# Mutating a nanobody against a Fur family regulator

The surface this nanobody covers runs from the target's N-terminal helix, across a hydrophobic patch and a neighboring loop, to a helix and an extended segment near the C-terminus. The target is a ferric uptake regulator of the Fur family, from Thermoproteaceae.

Target sequence: MSEDLANLLRSRGLKVTPQRIAILKLLSSGGHYTIEHVHDKLRDIEPGISISTVYNTLSTLTRLGVLRSFEANGKTWYEIAKHPHLNVICENTGQIIDIDVDLTWIMDELMRRGIKVKDLNIIVNGDCSKMEGK

Starting nanobody: QVQLVESGGGLVRPGGSLRLSCAASGSIIISSNLGWYRQAPGKQRELVARIDFVGRASYADSVKGRFTISRDNAKNAVYLQMNSLKPEDTAVYYCNALKRGRYIYKYWGQGTQVTVSS

Predicted structure:
């Protein structure tokens, strides 16, 4: 895990730092994080870490395609830049869930129309009350 | 130019196992999200398994518990271990890599045939 994350950072031209590894370890378990969530978690490792340092770290990782960000519920959320997927904003619970479906056909359609895709961001606002927790 | 080459397909009896491999030219696997897809004759290509660049995997319901996707970044390869094979698994299997850079880049292999028949 940690050596693979270090090699990932190097493959993107990034120096390996404790903060970057910690962010990648945190986000690798899945989920969506605001800057405040990440800041709170990184204080366990570096108690004096500033919110500005966290922001700059997240921004660098996002620019280089390691993380992805999206806007929902008035906040910026960060996640590992996995395959394109749906982010569902459950308005009844406030949760954001991922629906992992194949979106290659959308990518193919866009390419056929001459569009080079930089990012595909699909936000769904929905009522999740009929989803079972199984 | 990136090329993905699948191997390990073949003919196997129901209940048997196969391990598919996908090798990449160049060092693209470490930085890519990876997947295996399959296409049976007369059907649309369907997702089988995905593994992201931090190692989180997901599977189609039809293969959960039977198939395992894995990546070996040092060998620049991705694998699909297929156990308890059924005739319904018969298809051409394709390796896919998706790399985020200036754009989202997709790479497909040419496929390897898997046939499950008595």
């Amino acid at each position: 895990m940690s050596e693979d994350l270090a090699n990932l950072l190097r493959s993107r031209g990034l120096k390996v730092t404790p903060q970057r590894i910690a962010i990648l370890k945190l986000l690798s378990s899945g989920g969506h994080y605001t800057i405040e969530h990440v800041h709170d978690k990184l204080r366990d490792i570096e108690p004096g870490i500033s919110i500005s340092t966290v922001y700059n770290t997240l921004s660098t990782l996002t620019r280089l395609g390691v993380l992805r960000s999206f806007e929902a519920n008035g906040k910026t959320w960060y996640e590992i830049a996995k395959h394109p997927h749906l982010n569902v904003i459950c308005e009844n619970t406030g949760q954001i869930i991922d629906i992992d479906v194949d979106l290659t056909w959308i990518m193919d359609e866009l390419m056929r129309r001459g569009i080079k895709v930089k990012d595909l961001n699909i936000i769904v606002n929905g009522d999740c009350s009929k989803m079972e927790g199984k | 130019q990136v090329q993905l080459v699948e191997s390990g397909g073949g003919l196997v009896r129901p209940g048997g196992s196969l391990r598919l491999s996908c090798a990449a030219s160049g060092s693209i696997i470490i930085s890519s999200n990876l997947g295996w897809y399959r296409q049976a004759p007369g059907k649309q290509r369907e997702l089988v398994a995905r593994i992201d660049f931090v190692g989180r995997a997901s599977y189609a319901d039809s293969v959960k518990g039977r198939f395992t996707i894995s990546r070996d970044n040092a060998k620049n390869a991705v694998y699909l271990q297929m156990n308890s094979l059924k005739p319904e698994d018969t298809a051409v299997y394709y390796c896919n890599a998706l790399k985020r850079g200036r754009y989202i880049y997709k790479y497909w292999g040419q496929g390897t045939q898997v046939t499950v028949s008595s």

The starting binder reaches this surface with all three CDR loops and part of its framework. Residues are numbered sequentially along each chain, not by an antibody convention. Every structure and outcome here is a computational prediction, so nothing said about binding has been measured.

1. N to K at position 33, in CDR1, is computed to be strongly unfavorable compared with the starting design. The asparagine hydrogen bonds to the backbone of target A81 and lies against K82 and H83. With lysine, the binder cannot be placed reliably. A long, positive side chain may fit poorly beside the target's own lysine.

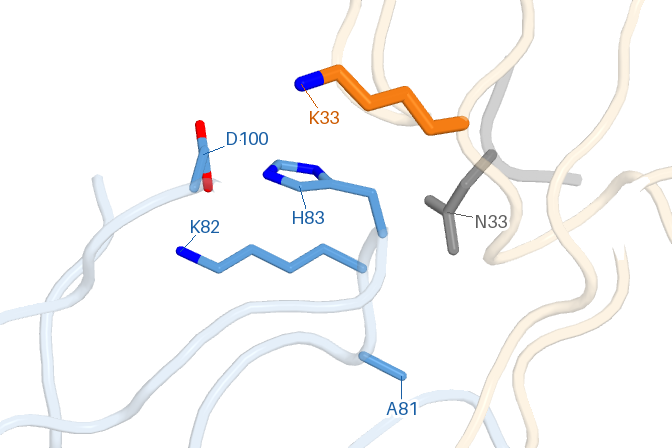
N to K at position 33, with the old side chain in gray, the new one in orange, and target A81, K82, H83 and D100 in blue. Each close-up shows one of several predicted models, with close polar atoms joined by dashes; some don't hold up in repeat predictions, and the text doesn't count them.

2. R to Y at position 100, in CDR3, is computed to be favorable and gives the best design so far. Arginine forms a salt bridge with target D119 but sits near the positive R68. Tyrosine gives up the bridge while keeping the contact with target A81 and the backbone-mediated hydrogen bonds to R12 and K82. Relief from charge repulsion may outweigh the loss.

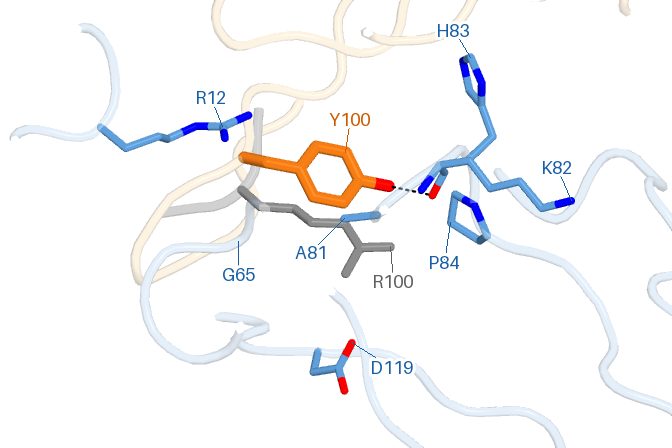
R to Y at position 100, among target R12, A81, K82 and D119.

3. R to D at position 102, in CDR3, is computed to be neutral, so arginine stays. It lies near the like-charged target R63, whereas aspartate only grazes L64 and K118. That possible repulsion seems to cost little.

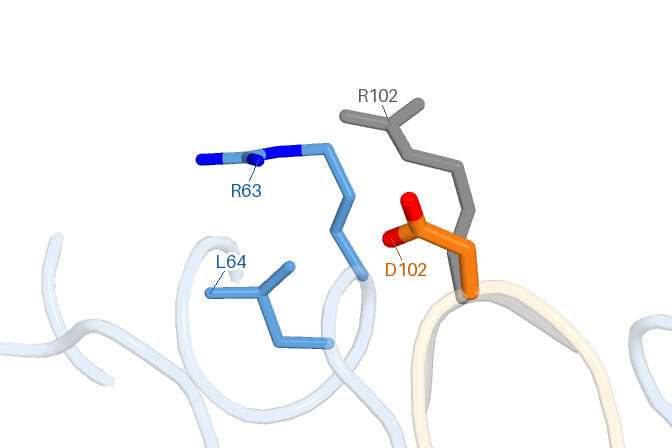
R to D at position 102, with target R63 and L64.

4. The mutant with F to I at position 53, in CDR2, is computed to be favorable and is carried forward. In the preceding best design, phenylalanine rests only on target A81. Isoleucine also reaches L8, V66 and I80, as the ring did in the starting model. A compact, branched side chain may settle into this hydrophobic patch more readily.

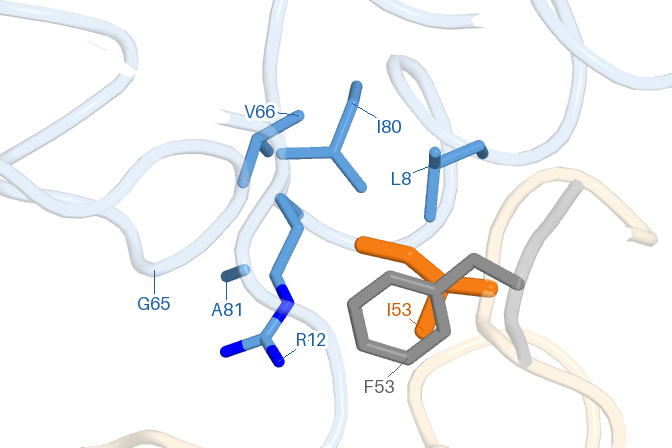
F to I at position 53, beside target L8, V66, I80 and A81.

5. I to V at position 30 and G to N at position 55 are together computed to be favorable, and both are kept. In CDR1, valine retains contact with target N7 and S11 but lets go of L8. In CDR2, asparagine hydrogen bonds to target D4, where glycine had no consistent partner. Farther away, binder W108 gains a hydrogen bond to target D108. Neither mutation can be credited alone.

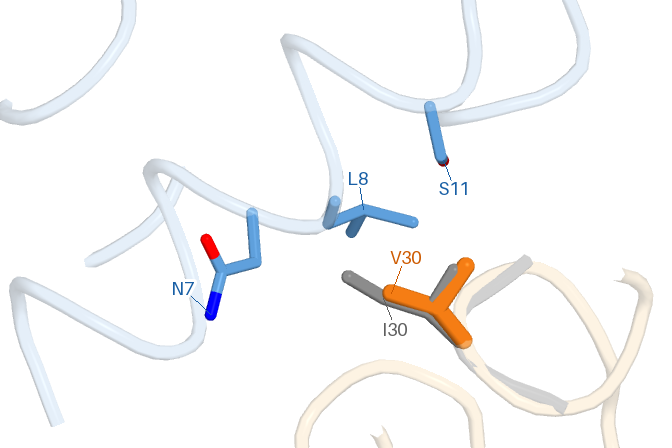
I to V at position 30, with target N7, L8 and S11.

6. Y to Q at position 103, in CDR3, makes no appreciable computed difference and is not kept. Tyrosine lies along target K116, V117 and K118. Glutamine still meets the lysines, suggesting that the ring is dispensable.

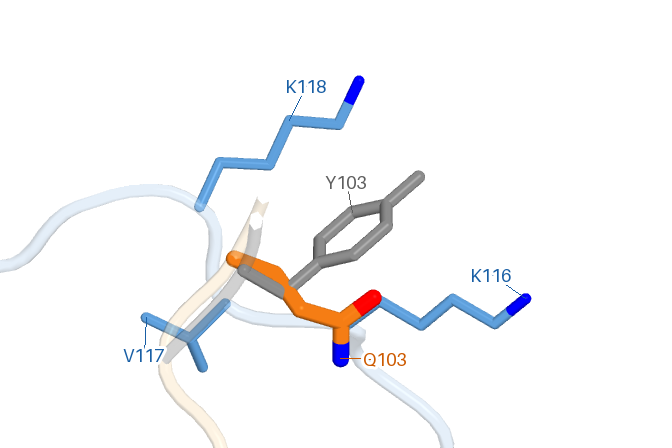
Y to Q at position 103, alongside target K116, V117 and K118.

7. For I to H at position 51, in CDR2, the computed effect is neutral, and isoleucine remains. Either side chain merely brushes target H83, which fits a minor role at the interface.

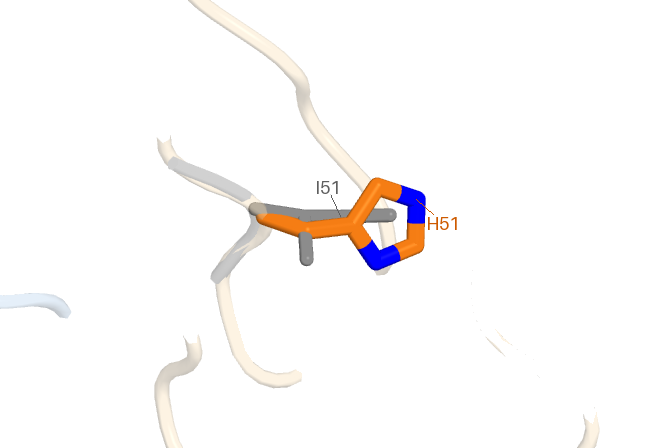
I to H at position 51, with no target residue near enough to show.

8. Y to W at position 103 is computed to be neutral, leaving the best design so far unchanged. Tryptophan covers target K116, V117 and K118 just as tyrosine does, so the larger ring finds no new partner.

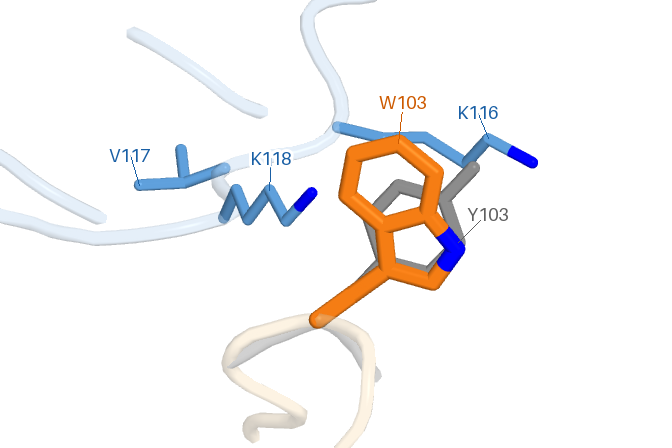
Y to W at position 103, next to target K116, V117 and K118.

9. I to P at position 53 is computed to be unfavorable and is dropped. Proline keeps target L8 but loses V66, I80 and A81, and the backbone hydrogen bond from binder L34 to target H83 disappears. Proline is probably too short to cover the patch and may also distort the loop.

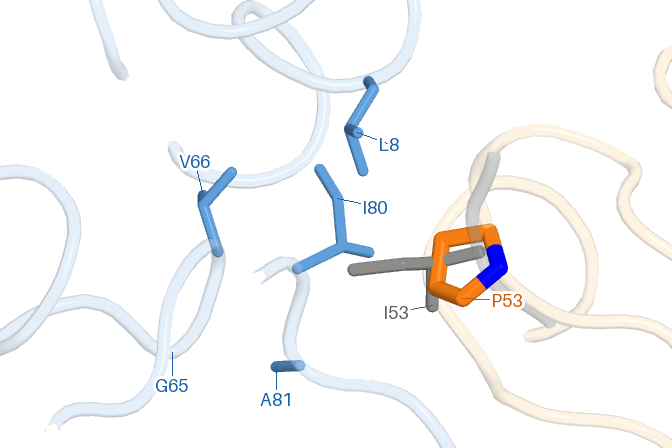
I to P at position 53, with target L8, V66, I80 and A81.

10. With N to D at position 33, the computed outcome is strongly unfavorable, so asparagine stays. Aspartate still lies against target K82 and H83, but its hydrogen bonding shifts from the A81 backbone to H83, and binder L34 loses its own bond to that histidine. Asparagine's amide can donate a hydrogen bond, which a carboxylate cannot. Together with the lysine result, this suggests a need for a small, neutral donor.

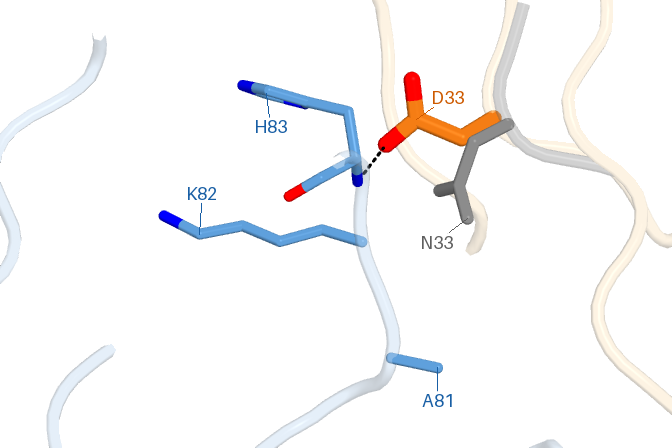
N to D at position 33, beside target A81, K82 and H83.

11. Combining D to T at position 52 with Y to E at position 100 is computed to be strongly unfavorable, and neither is kept. Threonine, in CDR2, touches target K82 as aspartate does. Glutamate gains a salt bridge with target R68 but loses tyrosine's contact with A81 and its hydrogen bond to the K82 backbone. Those losses may matter more than charge pairing, though the two mutations cannot be separated.

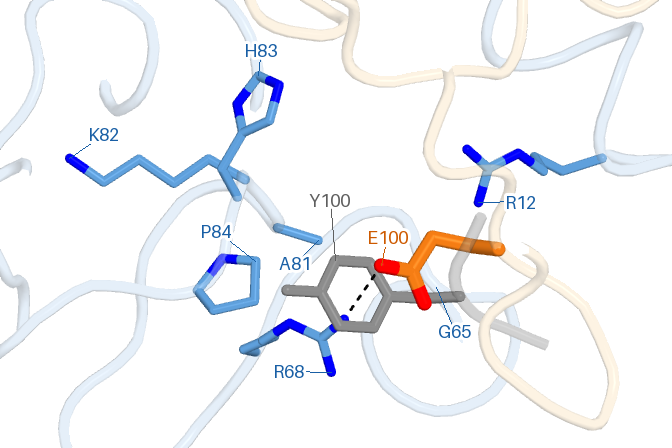
Y to E at position 100, among target R12, G65, R68, A81 and K82.

12. G to T at position 101, in CDR3, is computed to be unfavorable and is set aside. Glycine only skims target R12, and threonine finds no lasting contact. Nearby, binder K99 loses target R12 and binder Y100 loses target R68. Glycine's flexibility may let the loop position these neighbors.

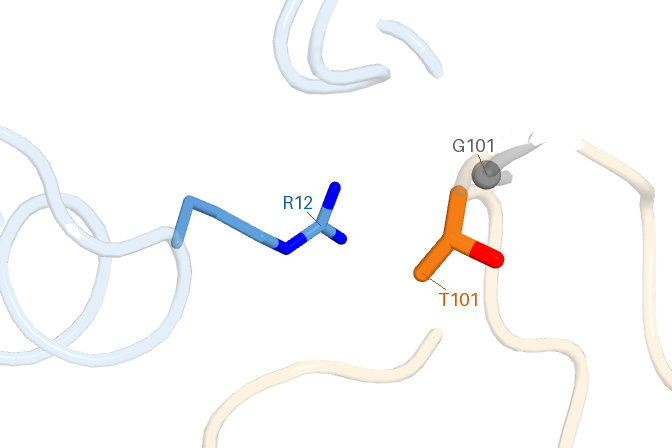
G to T at position 101, near target R12.

13. I to Y at position 53 is computed to be strongly unfavorable, so isoleucine stays. Tyrosine keeps target L8, V66, I80 and A81 and adds a hydrogen bond to the V66 backbone, so its own contacts do not explain the result. However, binder V30, V54 and K99 lose target S11, L5 and R12, respectively. The bulky ring may push the surrounding loops out of place.

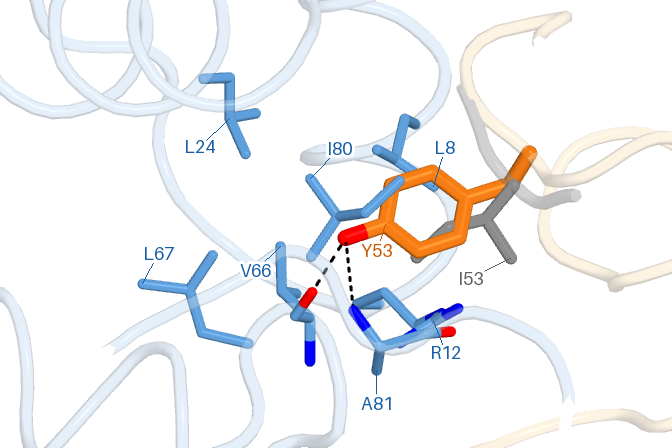
I to Y at position 53, with target L8, R12, V66, I80 and A81.

14. The mutation Y to N at position 103 is computed to be neutral and is not adopted. Asparagine makes only glancing contact with target K116, V117 and K118, so tyrosine's closer packing apparently contributes little.

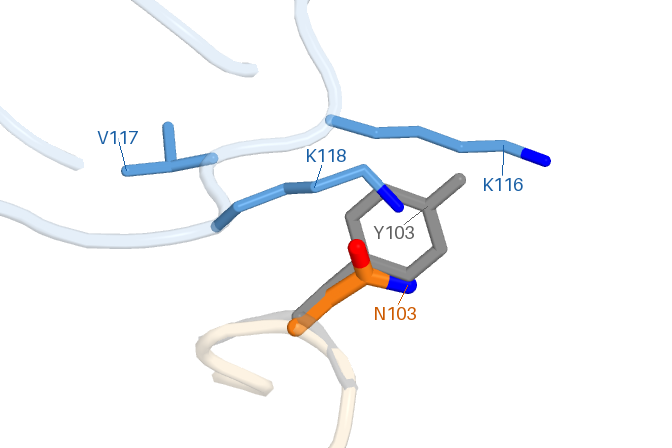
Y to N at position 103, near target K116, V117 and K118.

15. Y to V at position 103 leaves the computed outcome essentially unchanged, and tyrosine remains. Although much smaller, valine rests on the same target stretch, K116 through K118.

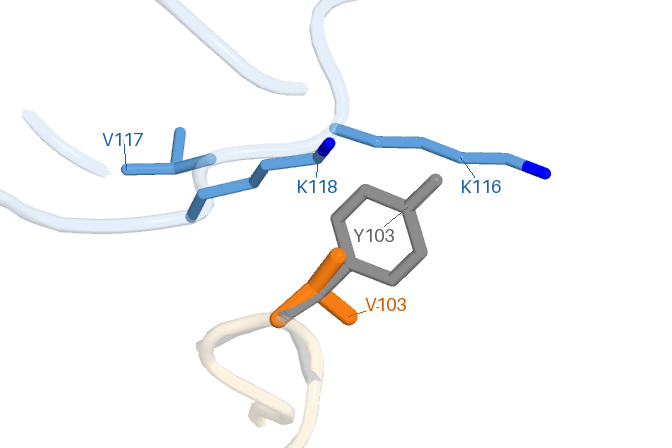
Y to V at position 103, beside target K116, V117 and K118.

16. Y to R at position 103 is computed to be neutral and is not carried forward. Arginine loses target V117 but lies against K116 and K118 despite sharing their charge. Exposure to solvent could explain such broad tolerance.

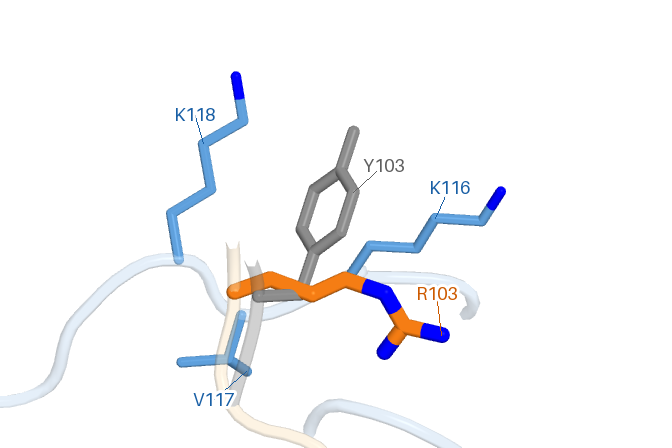
Y to R at position 103, with target K116, V117 and K118.

17. K to L at position 106, in CDR3, is computed to be favorable, making this mutant the best design so far. Lysine lies along target T104, M107, D108 and M111 and forms a salt bridge with D108. Leucine keeps T104 and M111, while binder W108 now packs against target D108. A nonpolar side chain may suit this helix face better, since exposed salt bridges often gain little over contact with water.

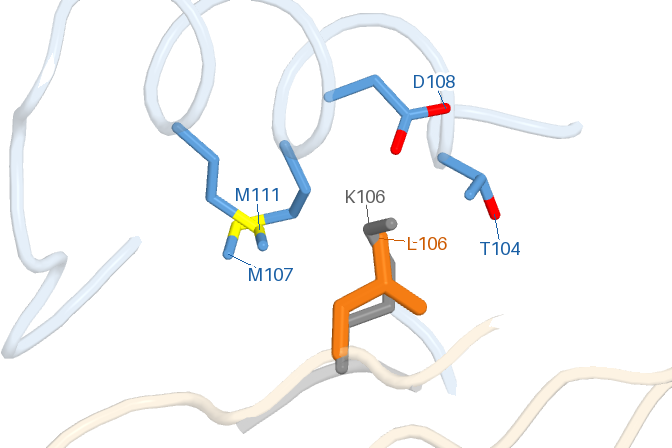
K to L at position 106, alongside target T104, M107, D108 and M111.

18. R to H at position 50, in CDR2, is computed to be unfavorable, so arginine stays. Both residues press against target H83, but histidine trades arginine's hydrogen bond to the D100 backbone for one to H83. Binder Y37 also loses its hydrogen bonds to target D102 and T104. Arginine's reach may help keep the neighboring framework seated.

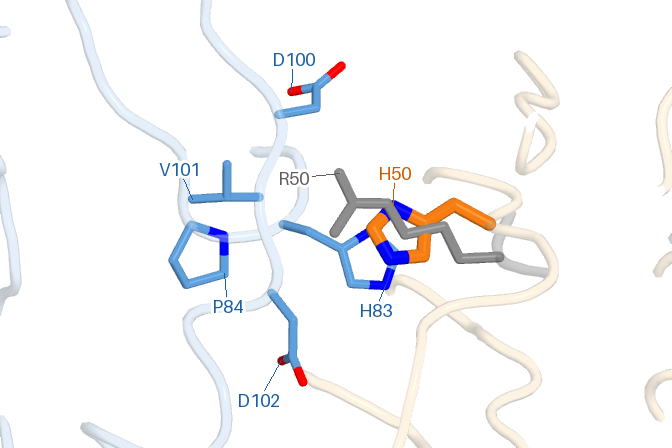
R to H at position 50, among target H83, P84, D100 and D102.

The best design overall is mutant 17. It carries I to V at position 30, F to I at position 53, G to N at position 55, R to Y at position 100 and K to L at position 106. It is computed to be far more favorable than the start, with a confidently predicted interface.

Final nanobody: QVQLVESGGGLVRPGGSLRLSCAASGSIIVSSNLGWYRQAPGKQRELVARIDIVNRASYADSVKGRFTISRDNAKNAVYLQMNSLKPEDTAVYYCNALKYGRYIYLYWGQGTQVTVSS

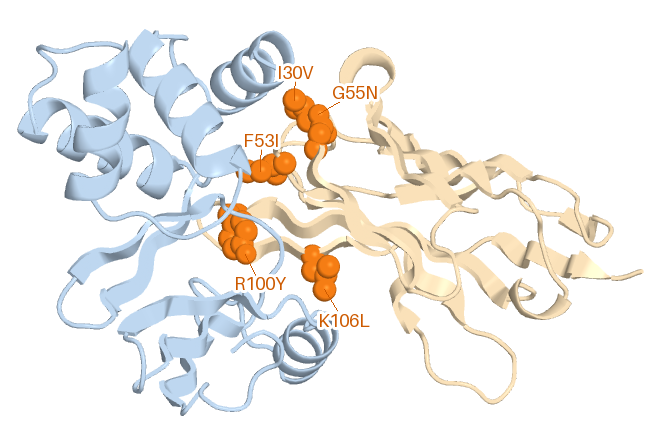
The final complex, with the target in pale blue, the binder in pale orange, and side chains that differ from the start as orange spheres.

What does this target want from a binder? The predictions favor a compact, branched hydrophobe at binder position 53, against target L8, V66, I80 and A81, and asparagine at 33, bonded to the A81 backbone. They favor tyrosine at 100 beside target R68, leucine at 106 against target T104 and M111, and arginine at 50 reaching the target's D100 backbone. Valine at 30 and asparagine at 55 are supported as a pair. Binder position 103 tolerates every replacement tried, and 51 and 102 each tolerate the one tested.

The predictions disfavor lysine or aspartate at 33, proline or tyrosine at 53, histidine at 50, threonine in place of glycine at 101, and threonine at 52 combined with glutamate at 100. Several of these add a hydrogen bond or salt bridge while neighboring contacts fall away, so a new bond is best judged alongside what happens around it.